Mutating a nanobody against PilT

The target is the twitching motility protein PilT from Brachybacterium.

Target sequence: MELLVDTHVLIWGMAQPDRLSTAAADAFPDSDVAVLVSAASAWELATKVRIGKLPGGESLVLDYARNLERWLARELPVSSADALLAGTLSWTHRDPFDRMLAAQALRRGCALVSSDRVFDQVGGVHRIW

Starting nanobody sequence: EVKLVESGGGLVQPGGSLRLSCAASGFTVSNAVMGWYRQTPGKQRDLVADITTSGSTYYGDSVKGRFTISRDNTKNTVYLQMNSLKPEDTAVYYCAARLGPFSLTLYWGQGTQVTVSS

The predicted pose of the binder on its target:
């Protein structure tokens, strides 16, 4: 079973794991679930640090690959097929990072771990929170 | 079924060395993120060092250059080599394991006391 996390869940999982919901924490079982992190989340994280929207987050960018390993998470690359679906989804939500996560969740058939209810507007996306 | 057993603690003079061992059962150490934490009375447990499944290591600033974490997969054991020990290193040392992604609950050993005093 595979779970895709959004960028907030990535940040909380690496820096403030006590902020995860009980349902999200219960979705990360000890041994038989793969947790995927989109390369789009790396881009969003680095962007938020650069523009000052994540104070104290510079080490999350510098240690990104090591932190994925420390939290037993795997990176999900972005394909052109993912990007084309993200750009064409019938969804009024405009955030390109959220559109990429929705597209990758749909194409890979994985659940999305996110506190953001906007993902409930996308048919076929199974959100866990 | 998961079990971690620390050993190798003791009393040592400043400048001395100790090697801590953590024998694991119920899982394979190379499939987990293995760490050493330490705790002084009245304080929270602090991460001292960890080693990822790929073998990448991390060290807290106060121990960097003096301590080395390693693992022996044939013995399913993780080690902490502690050199140039200081009185500030006096603590109970705990082995810990993260077995699942983003697991909020680490598996812990019982701890082993390290005391550095003249």

Every structure and binding outcome here comes from computational prediction, and none has been measured.

What does mutating the binder's arginine 98 to leucine do to binding? It greatly weakens predicted binding. In the starting design, this CDR3 arginine hydrogen-bonds to the backbone of target Arg70 and lies against Trp71 and Leu72. Leucine cannot make that bond, which may be why the mutant has no reliable placement. The starting design remains the template, the best design so far, on which each round builds.

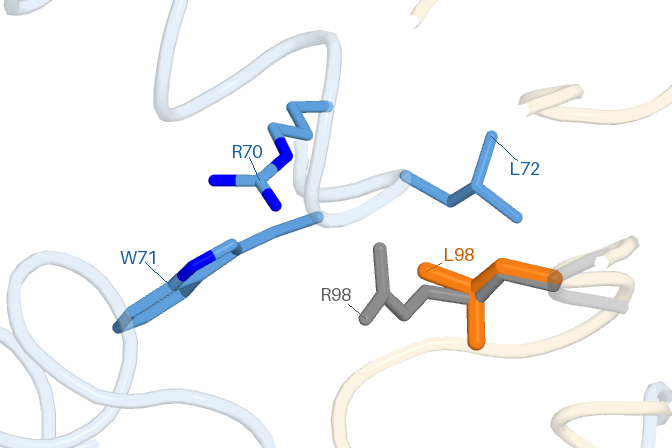
Arginine 98 to leucine, with the old side chain gray, the new one orange, and target Arg70, Trp71 and Leu72 blue. Dashes in these pictures mark polar contacts in a single prediction; only those that persist from model to model count as bonds in the text.

Would valine 33 to glutamine, phenylalanine 102 to isoleucine and leucine 104 to valine together make the binder worse or better? Much worse, the prediction says. In the template, CDR1's Val33 touches target Arg70 and Leu72. In CDR3, Leu104 meets target Pro17, and Phe102 sits in a hydrophobic pocket formed by target Leu10, Gly13, Phe28, Val35, Trp71 and Ala73. Losing that ring could be costly, but the mutant's position is uncertain and no single mutation can be blamed.

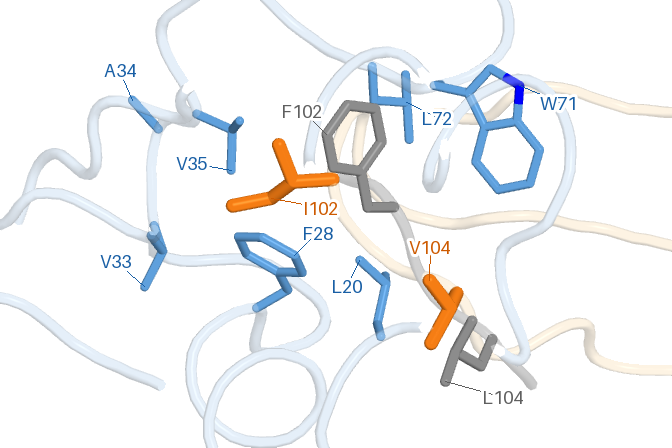
Phenylalanine 102 to isoleucine and leucine 104 to valine, overlaid on the template's pose, near target Leu20, Phe28, Val35 and Trp71.

Does proline 101 to arginine hurt the binder? Yes, predicted binding falls sharply, with no dependable docking. The CDR3 proline rests on target Val35 and Leu72, a greasy patch that probably suits a compact ring better than a long, charged side chain.

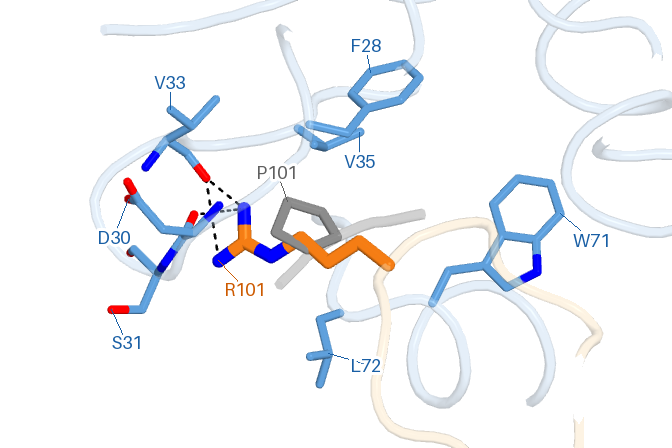
Proline 101 to arginine, near target Phe28, Asp30, Val35 and Leu72.

What does changing the binder's leucine 99 to aspartate do? It weakens predicted binding. This CDR3 position only grazes target Leu72 before and after, so the effect may be indirect. Among other shifts, binder Arg98 loses target Leu72, binder Phe102 trades target Leu10 for Leu20, and binder Asp50 loses its salt bridge to target Arg66.

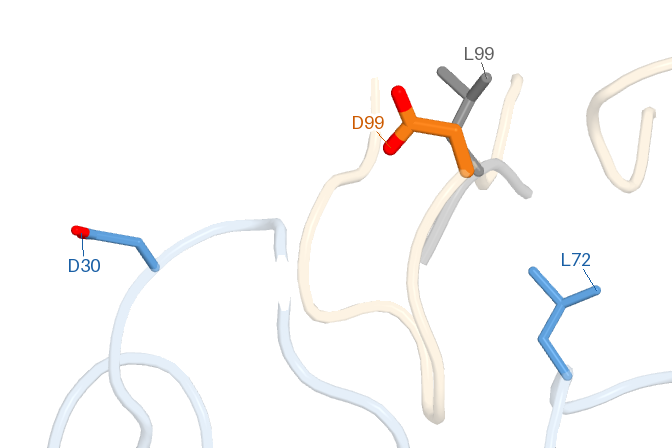
Leucine 99 to aspartate, near target Asp30 and Leu72.

Would threonine 52 to isoleucine make the binder worse or better? Worse, as modelled. The CDR2 threonine hydrogen-bonds to target Glu69. Isoleucine touches target Arg66, Glu69 and Arg70 but has no hydroxyl, and binder Ser56 also loses its bond to Glu69. This charged stretch of helix seems to prefer a hydrogen-bonding partner.

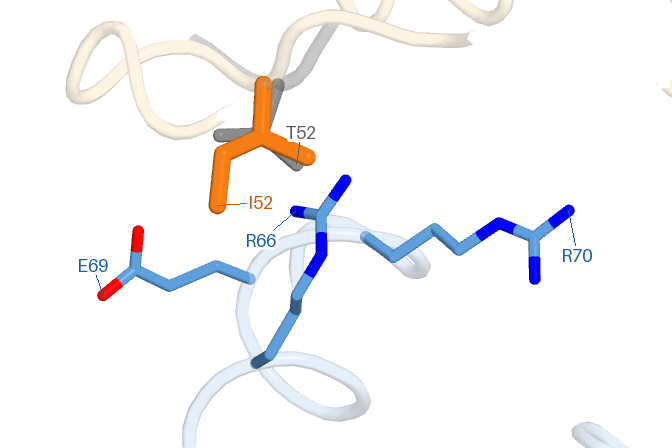
Threonine 52 to isoleucine, beside target Arg66, Glu69 and Arg70.

Does combining valine 33 to asparagine, arginine 98 to phenylalanine and proline 101 to arginine hurt the binder? Yes, computed binding is far weaker, and no clear bound arrangement emerges. All three original residues touch target Leu72. The mutation at 101 is very damaging alone, but this round cannot apportion the loss.

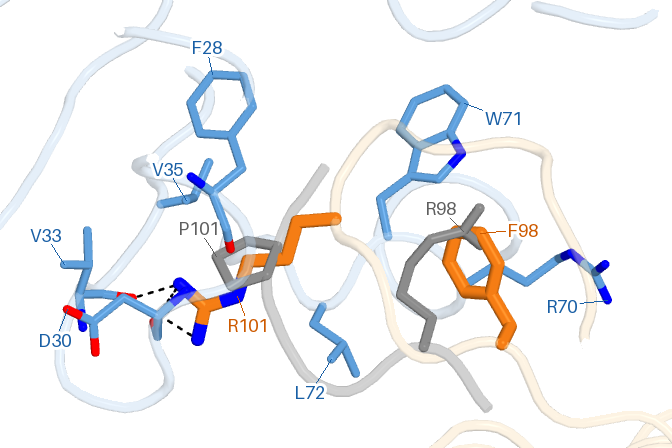
Proline 101 to arginine and arginine 98 to phenylalanine, near target Val35, Arg70, Trp71 and Leu72.

What does mutating the binder's arginine 98 to histidine do? It weakens predicted binding. Histidine can form hydrogen bonds but may be too short to reach the backbone of target Arg70 as arginine does. The modelled complex is too uncertain to confirm this.

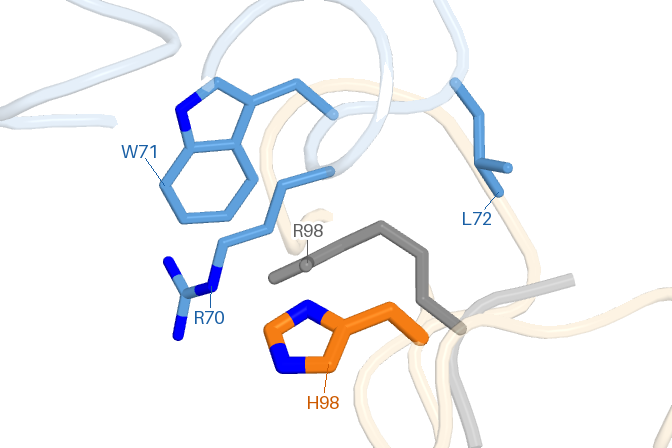
Arginine 98 to histidine, beside target Arg70, Trp71 and Leu72.

Would proline 101 to glutamine leave the binder worse or better? Far worse in the prediction, with no trustworthy placement. Glutamine is neutral, so charge alone cannot explain this position's sensitivity. Polar side chains may suit target Val35 and Leu72 poorly, and proline may also brace the loop.

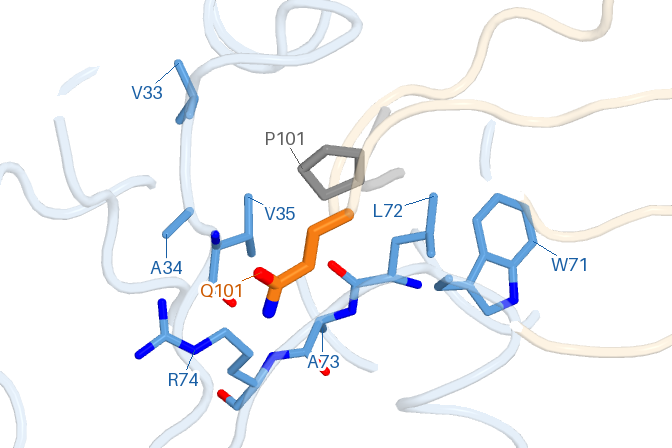
Proline 101 to glutamine, overlaid on the template's pose, near target Val35, Trp71 and Leu72.

Does arginine 98 to phenylalanine hurt the binder on its own? Yes, predicted binding drops steeply and the docking is unresolved. A ring might lie against target Trp71 and Leu72, but it apparently cannot make up for arginine's hydrogen bond to the target backbone.

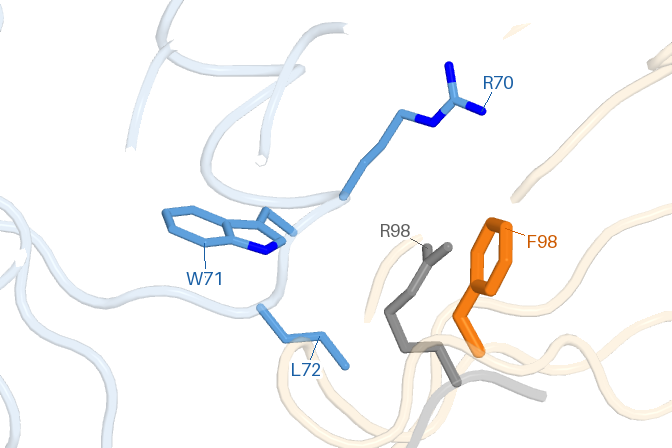
Arginine 98 to phenylalanine, beside target Arg70, Trp71 and Leu72.

What does changing the binder's proline 101 to phenylalanine do? It weakens modelled binding. The ring leaves target Leu72 and reaches Val5, Leu10, Phe28, Val35, Trp71 and Ala73, largely the pocket used by binder Phe102. Meanwhile, binder Arg98 stops resting on target Trp71 and Leu72. The added bulk seems to gain contacts at the expense of the loop's fit.

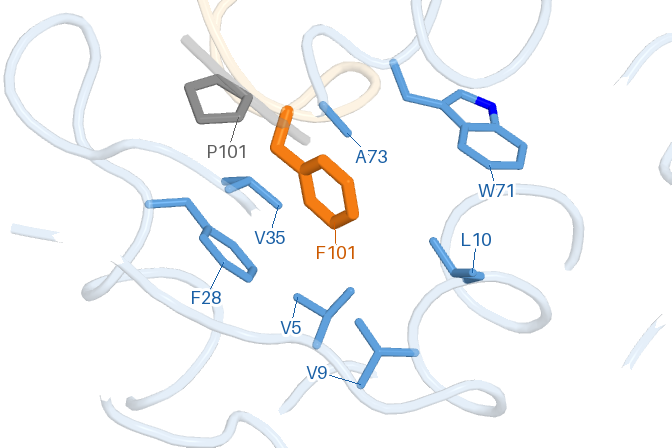
Proline 101 to phenylalanine, among target Val5, Leu10, Phe28, Val35 and Trp71.

Would tyrosine 58 to phenylalanine make the binder worse or better? Neither, by prediction, so the template keeps tyrosine. The CDR2 ring still touches target Arg66 and adds Arg70, while binder Asp50 loses its salt bridge to Arg66. Both the hydroxyl and that bridge appear dispensable.

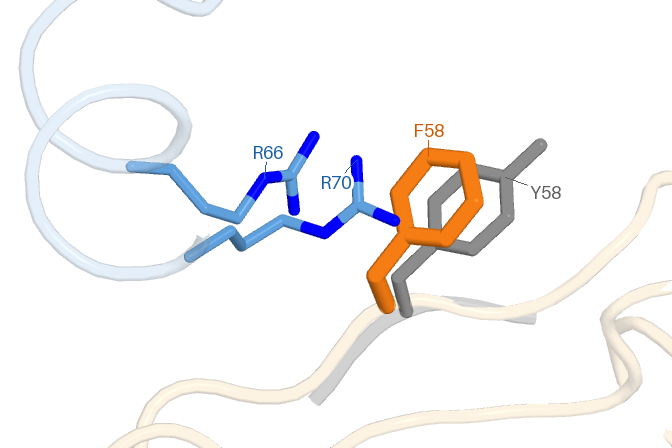
Tyrosine 58 to phenylalanine, beside target Arg66 and Arg70.

Does leucine 106 to proline hurt the binder? Yes, binding is expected to weaken. Neither residue makes lasting contact with the target, yet binder Arg98 loses target Leu72 and binder Phe102 loses target Leu10. Proline restricts the backbone and may distort CDR3 from a distance.

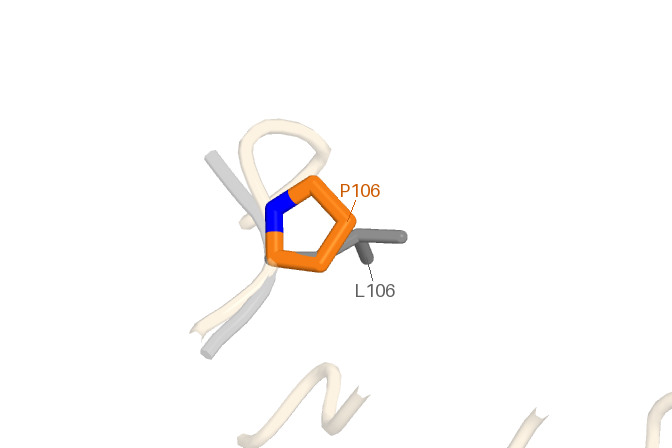
Leucine 106 to proline, with no target residue close enough to draw.

What do tyrosine 58 to tryptophan, glycine 100 to arginine and leucine 104 to glycine together do to the binder? They strengthen predicted binding, and all three enter the template. Where Gly100 only skims the target, Arg100 forms a salt bridge with target Asp30 and a hydrogen bond to the backbone of Phe28. Binder Trp58 and Gly104 have only faint contact with target Arg66 and Pro17, respectively, and binder Ser56 switches its hydrogen bond from target Glu69 to Arg66. The new charge pair is a plausible contributor, but no mutation is tested alone.

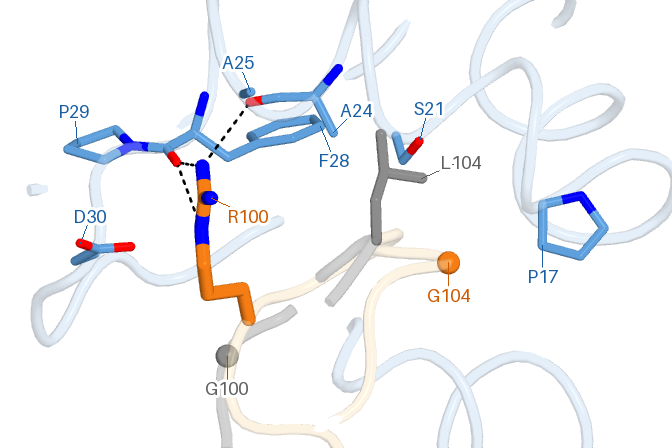
Glycine 100 to arginine and leucine 104 to glycine, near target Pro17, Ala25, Phe28 and Asp30.

Would leucine 99 to tryptophan make this new template worse or better? Worse, as computed. Either side chain merely brushes target Leu72, so the contacts do not explain the loss.

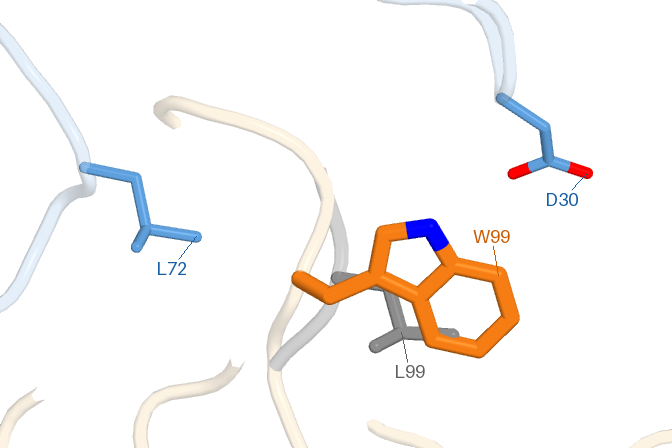
Leucine 99 to tryptophan, near target Asp30 and Leu72.

Does valine 33 to aspartate hurt the binder? Yes, predicted binding suffers badly, and no convincing complex forms. Valine sits against target Arg70 and Leu72. Despite the positive arginine nearby, burying a carboxylate beside leucine is probably too costly.

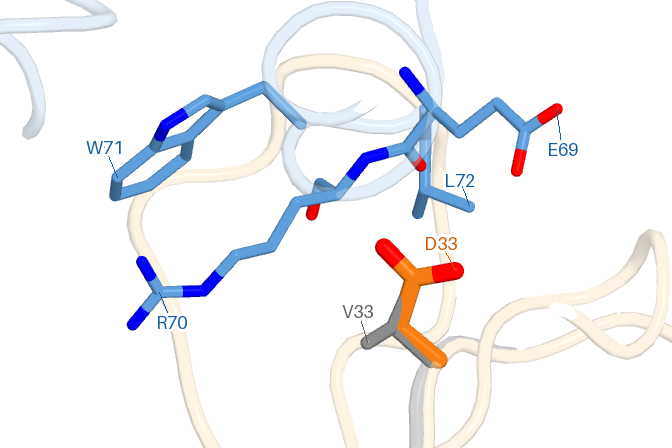
Valine 33 to aspartate, overlaid on the template's pose, near target Glu69, Arg70 and Leu72.

What does mutating the binder's asparagine 31 to arginine do? It strengthens predicted binding and joins the template. The CDR1 asparagine hardly reaches target Leu72, whereas arginine forms a salt bridge with target Asp32. Binder Pro101 also gains contact with target Phe28. A long, positive side chain seems well matched to this acidic target loop.

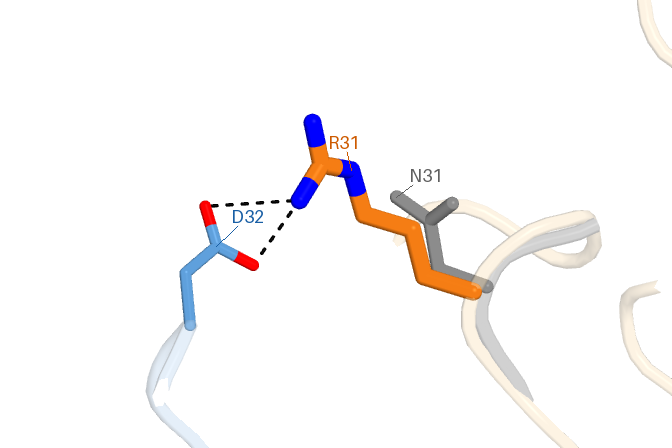
Asparagine 31 to arginine, beside target Asp32.

Would phenylalanine 102 to tyrosine make the binder worse or better? Worse, according to the prediction. Tyrosine stays in the pocket, keeps the backbone hydrogen bond with target Trp71 and adds a bond to the backbone of Leu10, but trades Val5 and Met14 for Val9. Binder Arg31 loses its salt bridge, and binder Pro101 loses target Phe28. Making room for the hydroxyl may shift the wider interface.

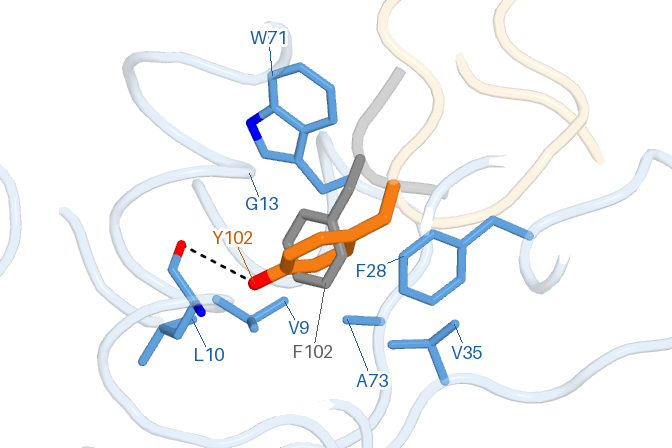
Phenylalanine 102 to tyrosine, among target Val9, Leu10, Phe28 and Trp71.

Does threonine 52 to tyrosine hurt the binder? No, it helps predicted binding and is kept. Tyrosine gives up threonine's hydrogen bond to target Glu69 for one to Arg66, and lies along Arg66, Glu69 and Arg70. Binder Ser56 returns from target Arg66 to Glu69 and binder Trp58 settles against Arg66, although binder Asp50 loses its salt bridge to target Arg70. Unlike isoleucine, tyrosine offers both broad contact and a hydroxyl, which may explain the difference.

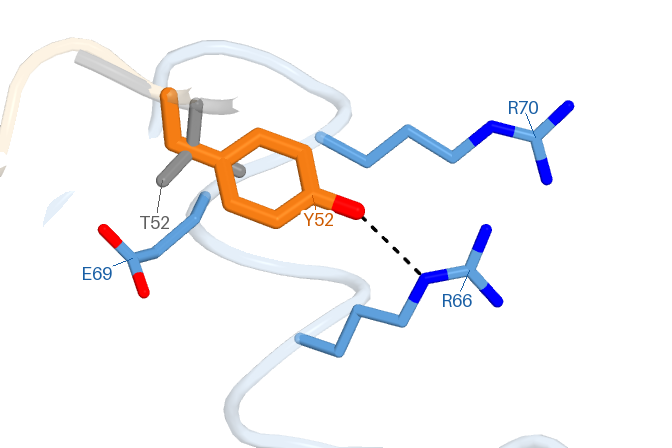
Threonine 52 to tyrosine, beside target Arg66, Glu69 and Arg70.

The best design overall carries asparagine 31 to arginine, threonine 52 to tyrosine, tyrosine 58 to tryptophan, glycine 100 to arginine and leucine 104 to glycine. It is predicted to bind far better than the start, with moderate confidence in the modelled interface.

Final sequence: EVKLVESGGGLVQPGGSLRLSCAASGFTVSRAVMGWYRQTPGKQRDLVADIYTSGSTWYGDSVKGRFTISRDNTKNTVYLQMNSLKPEDTAVYYCAARLRPFSGTLYWGQGTQVTVSS

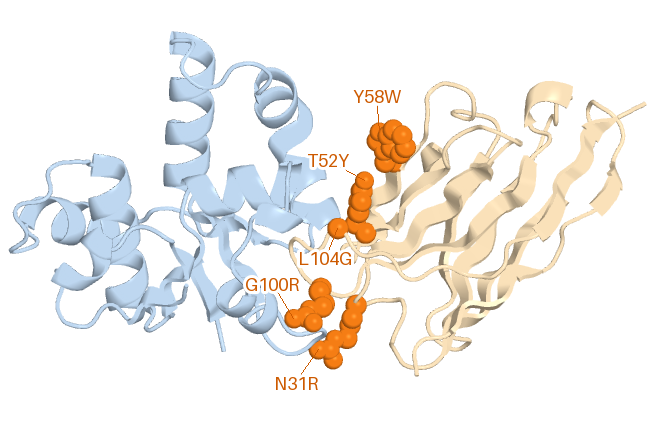
The whole final complex, with the target pale blue, the binder pale orange and the mutated side chains as orange spheres.

Against this target, the predictions favor a CDR3 that keeps Phe102 in the hydrophobic pocket, compact Pro101 against target Val35 and Leu72, and Arg98 bonded to the backbone of target Arg70, supported by the small, nonpolar Val33 of CDR1. Around that core, they favor arginine at binder position 31, and possibly 100, facing target Asp32 and Asp30. The target helix bearing Arg66, Glu69 and Arg70 appears to suit the hydroxyls of binder Tyr52, Ser54 and Ser56, with some latitude in the aromatic ring at 58. The predictions argue against replacing binder Arg98, Pro101 or Phe102, or placing aspartate at 33 or isoleucine at 52. They also favor keeping binder Leu99 and Leu106, even though these make little or no contact with the target.